User: An aspartate sits on a helix right beside a hydrophobic patch of my target, the AP complex sigma subunit from rosids.

The target: MIHFVLLISRQGKVRLTKWYSPYSQKERTKVLRELSGVILTRGPKLCNFVEWRGYKVVYKRYASLYFCMCIDQDDNELEVLEIIHHYVEILDRYFGSL

My starting nanobody: QVQLQESGGGLVQSGGSLRLSCAASRNSDGLFGVGWYRQAPGNQRELVASISILDRTNYVDSVKGRFTISRDIAENTVYLQMNSLNPEDTAVYYCKGETFVDSSALAYWGKGTQVTVSS

Computed backbone of the complex, before any changes:
């Protein structure tokens, strides 16, 4: 199950959030702060997922944006990376014909 | 607030080259698309080249093969390499960046950089 989707910039600006599991506003703020700190400090050679609070956070950088999806530990991170890329393609076509 | 700063303009002889830079200001990253526009005196501002978040590029026909748009992710900078310049390329060149916050589309313009091509 995907619990949430985050789109954050390299400088930590939140561009999009989608919450699929129940999170209070206080919890949402804490998630954003913690995950920004974890993901944005990782080197480029590390794998595209990290364990966080018993979940798996799968992420991919496109230009200066990080696309992140939080999933259960038993979910397939490679399938989620494909979902992330497809999501970016949809957004790119919606916004990218400037 | 997001701001874009162009640089690299100047005076160049016909047949010469210039590289324009579009740098986002402090805290201004995460653009989905960046475009270069130009405006000559008495003309409308026209799109010259654009680059998407997936590095898909588009060019106006008059610059194809001469201009190249590219991105340096580490520097948060988009470049326009302009080769084989001719006097018709003389204009103020503007950088436009586009993004969104949730469902709201946002656009930002730079102040422009002058390119003058002498014969």
């Amino acid at each position: 199950m995907i619990h949430f989707v985050l789109l954050i910039s390299r400088q930590g600006k939140v561009r999009l959030t989608k919450w699929y599991s129940p999170y209070s506003q206080k919890e949402r703020t804490k998630v954003l702060r913690e995950l920004s700190g974890v993901i944005l400090t990782r080197g480029p050679k590390l794998c595209n997922f990290v364990e966080w609070r018993g979940y798996k956070v799968v992420y991919k950088r496109y230009a200066s944006l990080y696309f992140c999806m939080c999933i259960d530990q038993d979910d397939n991170e490679l399938e989620v990376l494909e979902i992330i890329h497809h999501y970016v393609e949809i957004l790119d076509r919606y916004f990218g014909s400037l | 607030q997001v701001q874009l700063q162009e640089s690299g303009g100047g005076l160049v002889q016909s047949g010469g080259s210039l590289r324009l830079s579009c740098a986002a200001s402090r805290n201004s990253d995460g653009l989905f698309g960046v475009g270069w526009y130009r405006q000559a005196p008495g003309n409308q501002r026209e799109l010259v080249a654009s680059i998407s978040i997936l590095d898909r590029t588009n060019y106006v026909d008059s610059v194809k093969g001469r201009f190249t748009i590219s991105r340096d992710i580490a520097e948060n900078t988009v470049y326009l390499q302009m080769n084989s310049l001719n006097p018709e390329d003389t204009a103020v060149y503007y950088c436009k960046g586009e993004t969104f916050v949730d469902s709201s589309a946002l656009a930002y313009w730079g102040k422009g950089t002058q390119v003058t091509v002498s014969s």

How do they meet?

Expert: Every structure and outcome here is a computed estimate, not a measurement. With each chain numbered sequentially, that aspartate is the target's Asp92, contacted by the binder's CDR2. The binder's Phe32, Ile53, Leu54 and Phe100 cover the neighboring hydrophobic surface, while CDR1 reaches the target's Ser9 to Arg15 stretch.

User: Gain, loss or no change from G30I with I53V?

Expert: A large predicted loss. In the parent sequence, Gly30 in CDR1 makes a backbone hydrogen bond to the target's Ser64, and Ile53 in CDR2 rests against its Tyr62, Leu65, Phe67 and Asp92. The mutant cannot be placed reliably, and either substitution could be responsible.

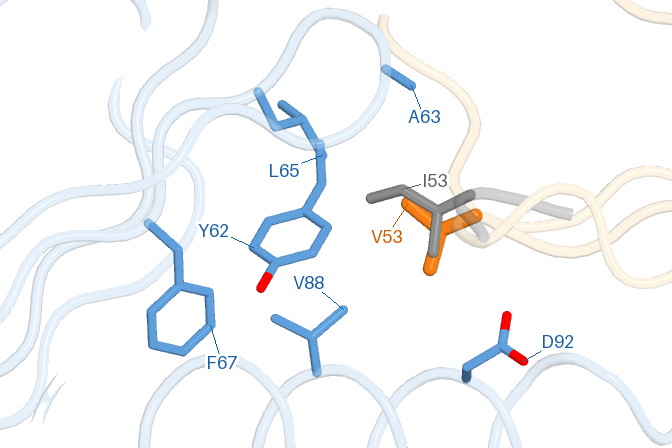
I53V, old side chain gray and new orange, with the target's Tyr62, Leu65, Phe67 and Asp92 in blue. Throughout, dashed lines are the polar contacts of just the one model drawn; the text counts only contacts that most of the models share.

User: If L31V were the only difference, would binding remain the same?

Expert: No, it is predicted to increase. Leu31 in CDR1 only grazes the target's Ser64, whereas Val31 forms a backbone hydrogen bond to it. The shorter, branched side chain may settle the loop, though contacts shift elsewhere too. This mutant becomes the parent sequence.

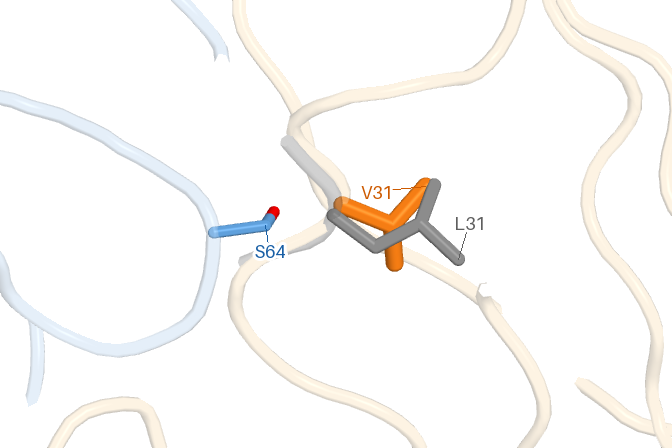
L31V beside the target's Ser64.

User: Would swapping in N27T and D29Y improve the binder?

Expert: No, a large predicted setback, with no dependable pose. Both lie in CDR1. Asn27 makes a backbone hydrogen bond to the target's Arg15, and Asp29 hydrogen-bonds with its Ser9, Gln11 and Arg15. A bulky tyrosine may disrupt that polar network, but the substitutions aren't separated.

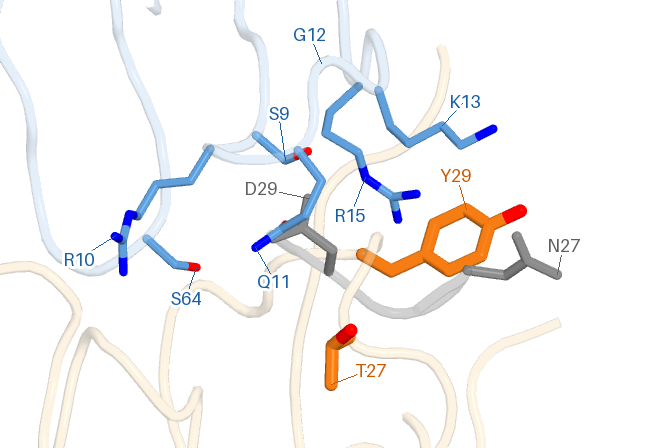
N27T and D29Y near the target's Ser9, Gln11 and Arg15.

User: Is G30Q likely to hurt the interaction?

Expert: Yes, it likely hurts it badly. Gln30 loses glycine's backbone bond to the target's Ser64 and only brushes Ser64 and Arg15. The binder's Asp29 also loses its backbone bond to Arg15. The loop probably needs glycine's small size or unusual backbone freedom.

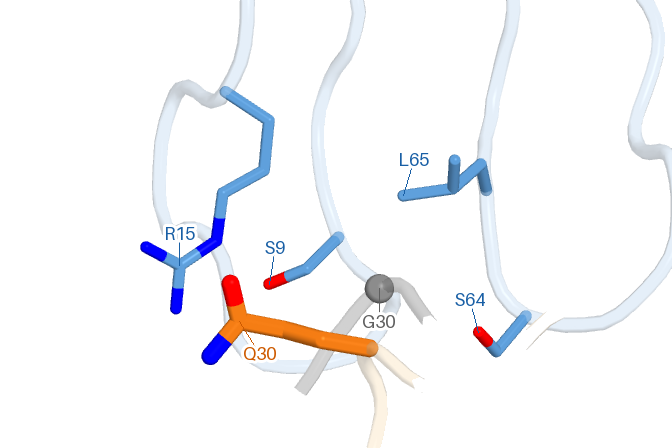
G30Q with the target's Ser9, Arg15, Ser64 and Leu65.

User: Are V34M, E98F and A105D together likely to strengthen binding?

Expert: No, they probably weaken it greatly. Val34 in CDR1 skims the target's Phe95. In CDR3, Glu98 lies against Phe95 and Leu98 and hydrogen-bonds to the Gly96 backbone, while Ala105 has no consistent contact. The mutant's placement is too uncertain to identify a cause.

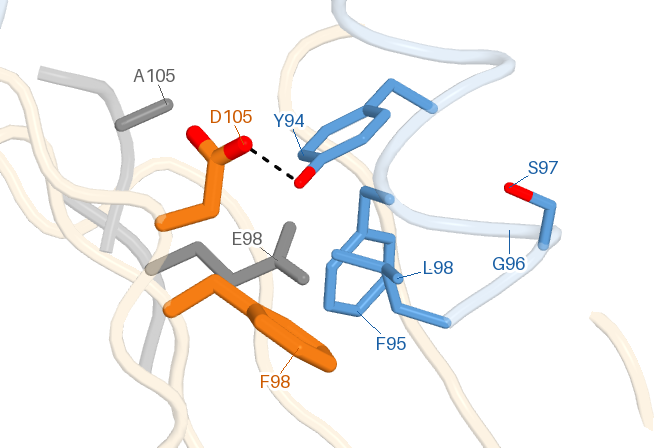
E98F and A105D near the target's Phe95, Gly96 and Leu98.

User: Gain, loss or no change from R56Y?

Expert: A predicted loss. Arg56 in CDR2 forms a salt bridge with the target's Asp92, which tyrosine hardly reaches. Removing the positive charge facing this acidic helix is the likely cost.

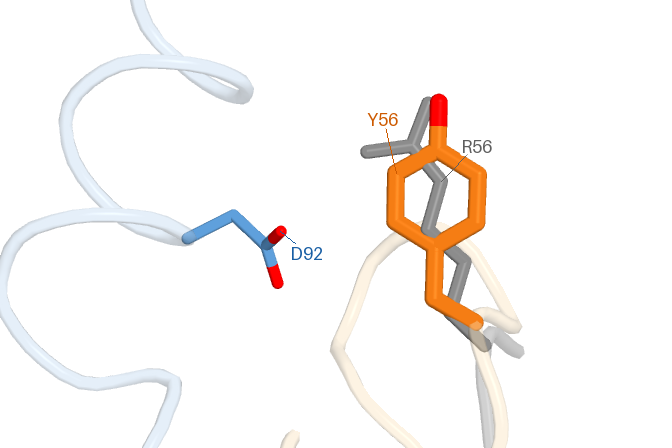
R56Y beside the target's Asp92.

User: With V31P as the only difference, would binding stay the same?

Expert: No, it is expected to fall sharply. Valine's backbone bond to the target's Ser64 disappears, and the binder's Asp29 loses its bonds to Gln11 and Arg15. Proline lacks an amide hydrogen and restricts the backbone, so it plausibly distorts CDR1.

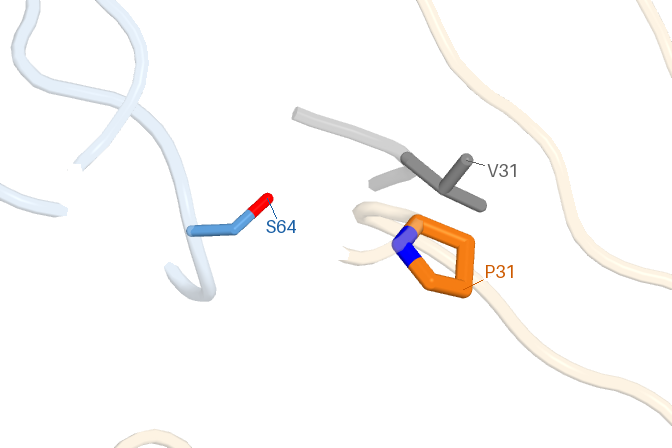
V31P next to the target's Ser64.

User: Would the I53L, A105D mutant improve on the parent sequence?

Expert: No, a large predicted setback, without a credible pose. Ile53 now nestles against the target's Tyr62, Phe67, Val88 and Asp92, and leucine's different branching may fit poorly. But A105D appears in both this and an earlier losing mutant, so the added charge is also suspect.

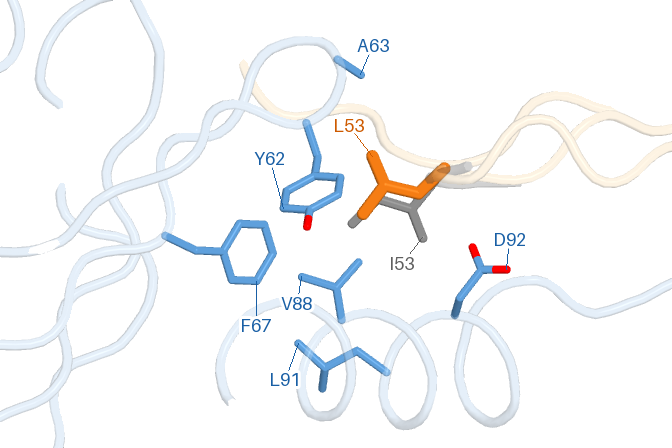
I53L among the target's Tyr62, Phe67, Val88 and Asp92.

User: Are G30Q, I53Y and L106Y likely to hurt?

Expert: Yes, severely, according to the prediction, which finds no reliable arrangement. G30Q is already costly alone. Tyrosine may also crowd Ile53's niche by the target's Tyr62 and Phe67, while Leu106 in CDR3 has no lasting contact to lose.

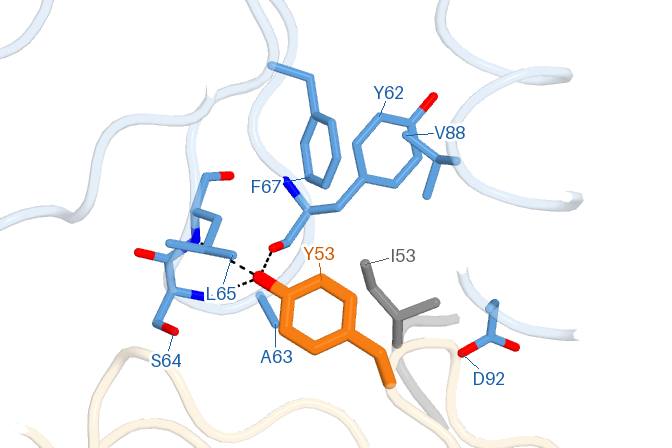
I53Y facing the target's Tyr62, Phe67, Val88 and Asp92.

User: Is R26K likely to strengthen binding?

Expert: No, it is probably neutral. Neither arginine nor lysine at this CDR1 position keeps contact with the target, and the charge is conserved. The parent sequence stays.

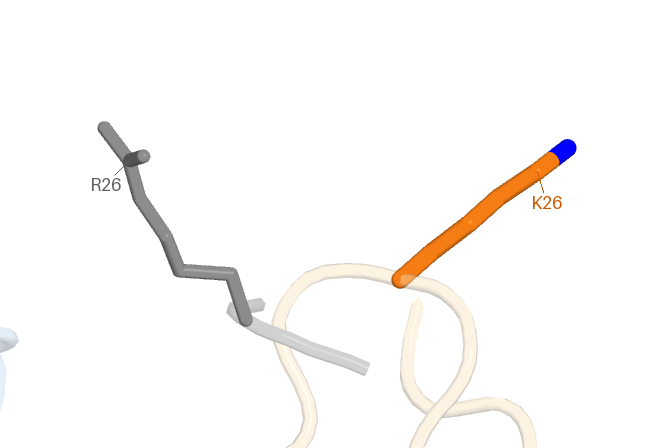
R26K, the old binder overlaid on the new pose, with no target residue close enough to draw.

User: Gain, loss or no change from G30S, R56K and E98I?

Expert: A predicted loss. Ser30 trades the backbone bond to the target's Ser64 for contact with Leu65, and Lys56 fails to keep the Asp92 salt bridge. Ile98 still meets Phe95 and Leu98 but cannot make glutamate's bond to Gly96. Any of these polar losses could contribute.

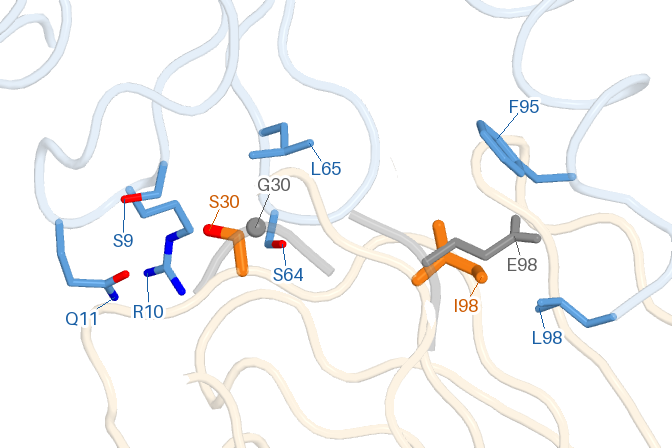
G30S and E98I with the target's Ser64, Leu65, Phe95 and Leu98.

User: If only L54R and E98F differed, would binding remain the same?

Expert: No, it is predicted to decrease. Arg54 in CDR2 keeps leucine's contacts with the target's Tyr62, Val88 and Asp92 and adds a salt bridge to Glu89, but the binder's Arg56 loses its bridge to Asp92. Phe98 retains Phe95 while giving up Leu98 and Gly96. A new charge pair doesn't guarantee a net gain.

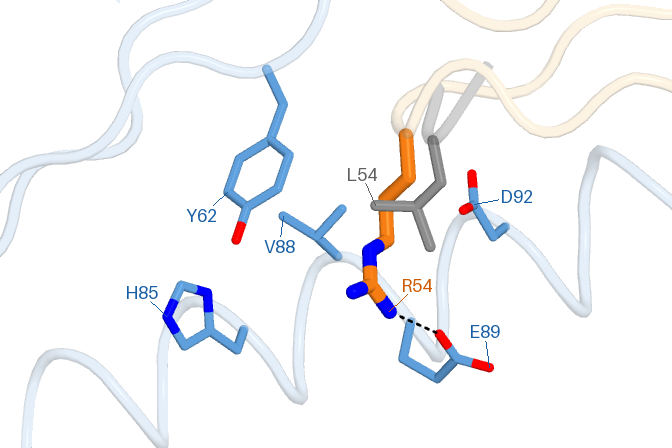
L54R near the target's Tyr62, Val88, Glu89 and Asp92.

User: Would swapping in G30N and I53V be an improvement?

Expert: No, a large predicted setback, with no trustworthy pose. Asparagine may disturb Gly30's approach to the target's Ser64, and valine may underfill Ile53's space by Tyr62 and Phe67. Their effects can't be separated.

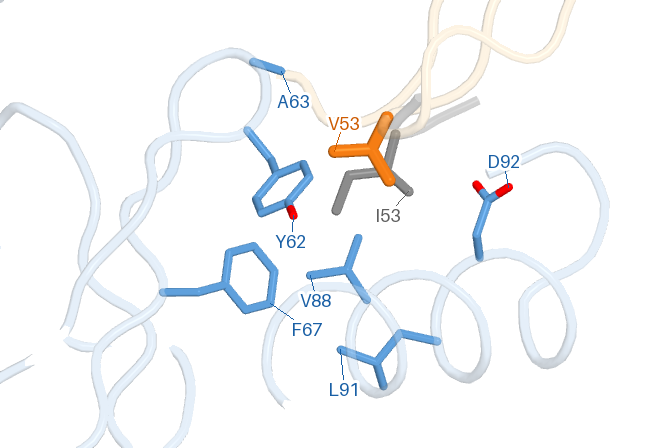
I53V with the target's Tyr62, Phe67, Val88 and Asp92.

User: Are G35S and L106R likely to hurt the interaction?

Expert: No, they should actually help, by the prediction. Ser35 in CDR1, like glycine, only skims the target's Phe95, and Arg106 newly grazes Leu98. The binder's Ser52 gains contact with Phe95, but these modest shifts don't clearly explain the gain. Both substitutions join the parent sequence.

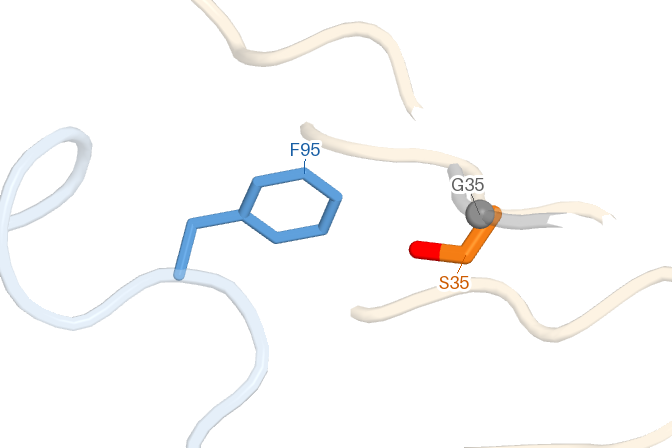
G35S near the target's Phe95.

User: Are G33D, E98A and A105P likely to strengthen binding?

Expert: Yes, likely. Asp33 in CDR1 rests against the target's Phe95, which glycine hardly reaches. Ala98 keeps Phe95 but gives up Leu98 and Gly96. Pro105 lies against Tyr94 and Phe95, whereas alanine only brushes Leu98. Proline's ring suits aromatic surfaces and may stiffen CDR3, though no substitution can be credited alone. All three carry forward.

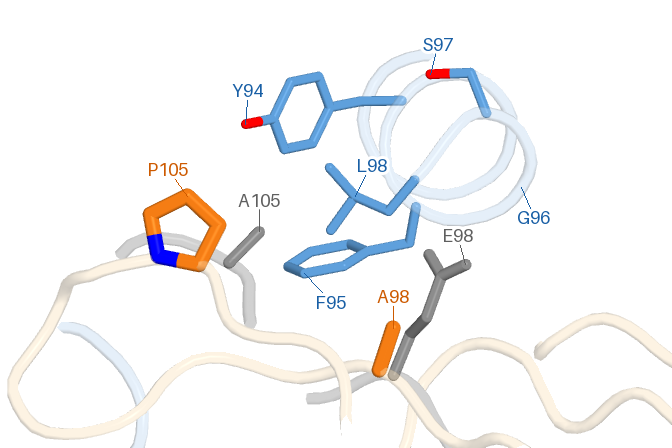
E98A and A105P by the target's Tyr94, Phe95 and Leu98.

User: Gain, loss or no change from S35G?

Expert: A predicted loss. Ser35 has no consistent target contact here, and glycine just grazes Leu98. Farther off, the binder's Asp29 loses bonds to the target's Arg10 and Gln11 backbones but gains a salt bridge with Arg15. Serine seems to help indirectly, perhaps by steadying the binder, so it stays.

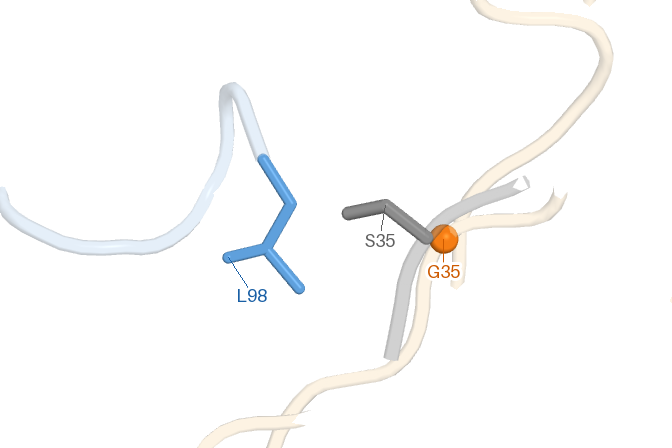
S35G near the target's Leu98.

User: Which design comes out best?

Expert: The one carrying L31V, G33D, G35S, E98A, A105P and L106R. It is predicted to bind far better than the start, with a confidently modelled interface.

Its sequence: QVQLQESGGGLVQSGGSLRLSCAASRNSDGVFDVSWYRQAPGNQRELVASISILDRTNYVDSVKGRFTISRDIAENTVYLQMNSLNPEDTAVYYCKGATFVDSSPRAYWGKGTQVTVSS

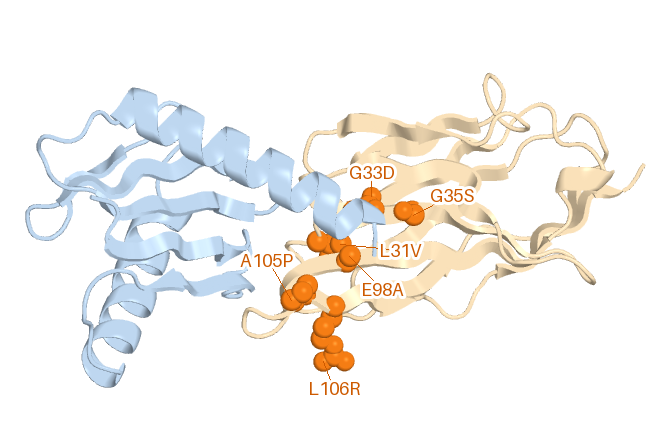
The final complex, target pale blue and binder pale orange, with side chains that differ from the start as orange spheres.

User: So what does this target want from a binder?

Expert: The predictions favor hydrophobic coverage with polar edges. The binder's aromatic Phe32 and Phe100 cover the target's Leu7, Leu91 and Phe95, while aliphatic Ile53 and Leu54 meet Tyr62 and its neighbors. Ala98 and Pro105, which arrive together with Asp33, offer compact side chains against Phe95.

At one edge, the binder's Asp29 hydrogen-bonds to the target's Ser9 to Arg15 stretch, and Gly30 to Ser64, with valine favored at 31 and serine at 35. At the other, Ser52 bonds to Asp92, and Arg56 supplies a positive charge, paired with Glu89 in the final design.

The predictions argue against replacing Gly30, putting proline at 31, or exchanging Arg56 for tyrosine. Changes at Asp29, Ile53 and Leu54, and aspartate at 105, also accompany predicted losses, but only in combinations, so those warnings are less certain.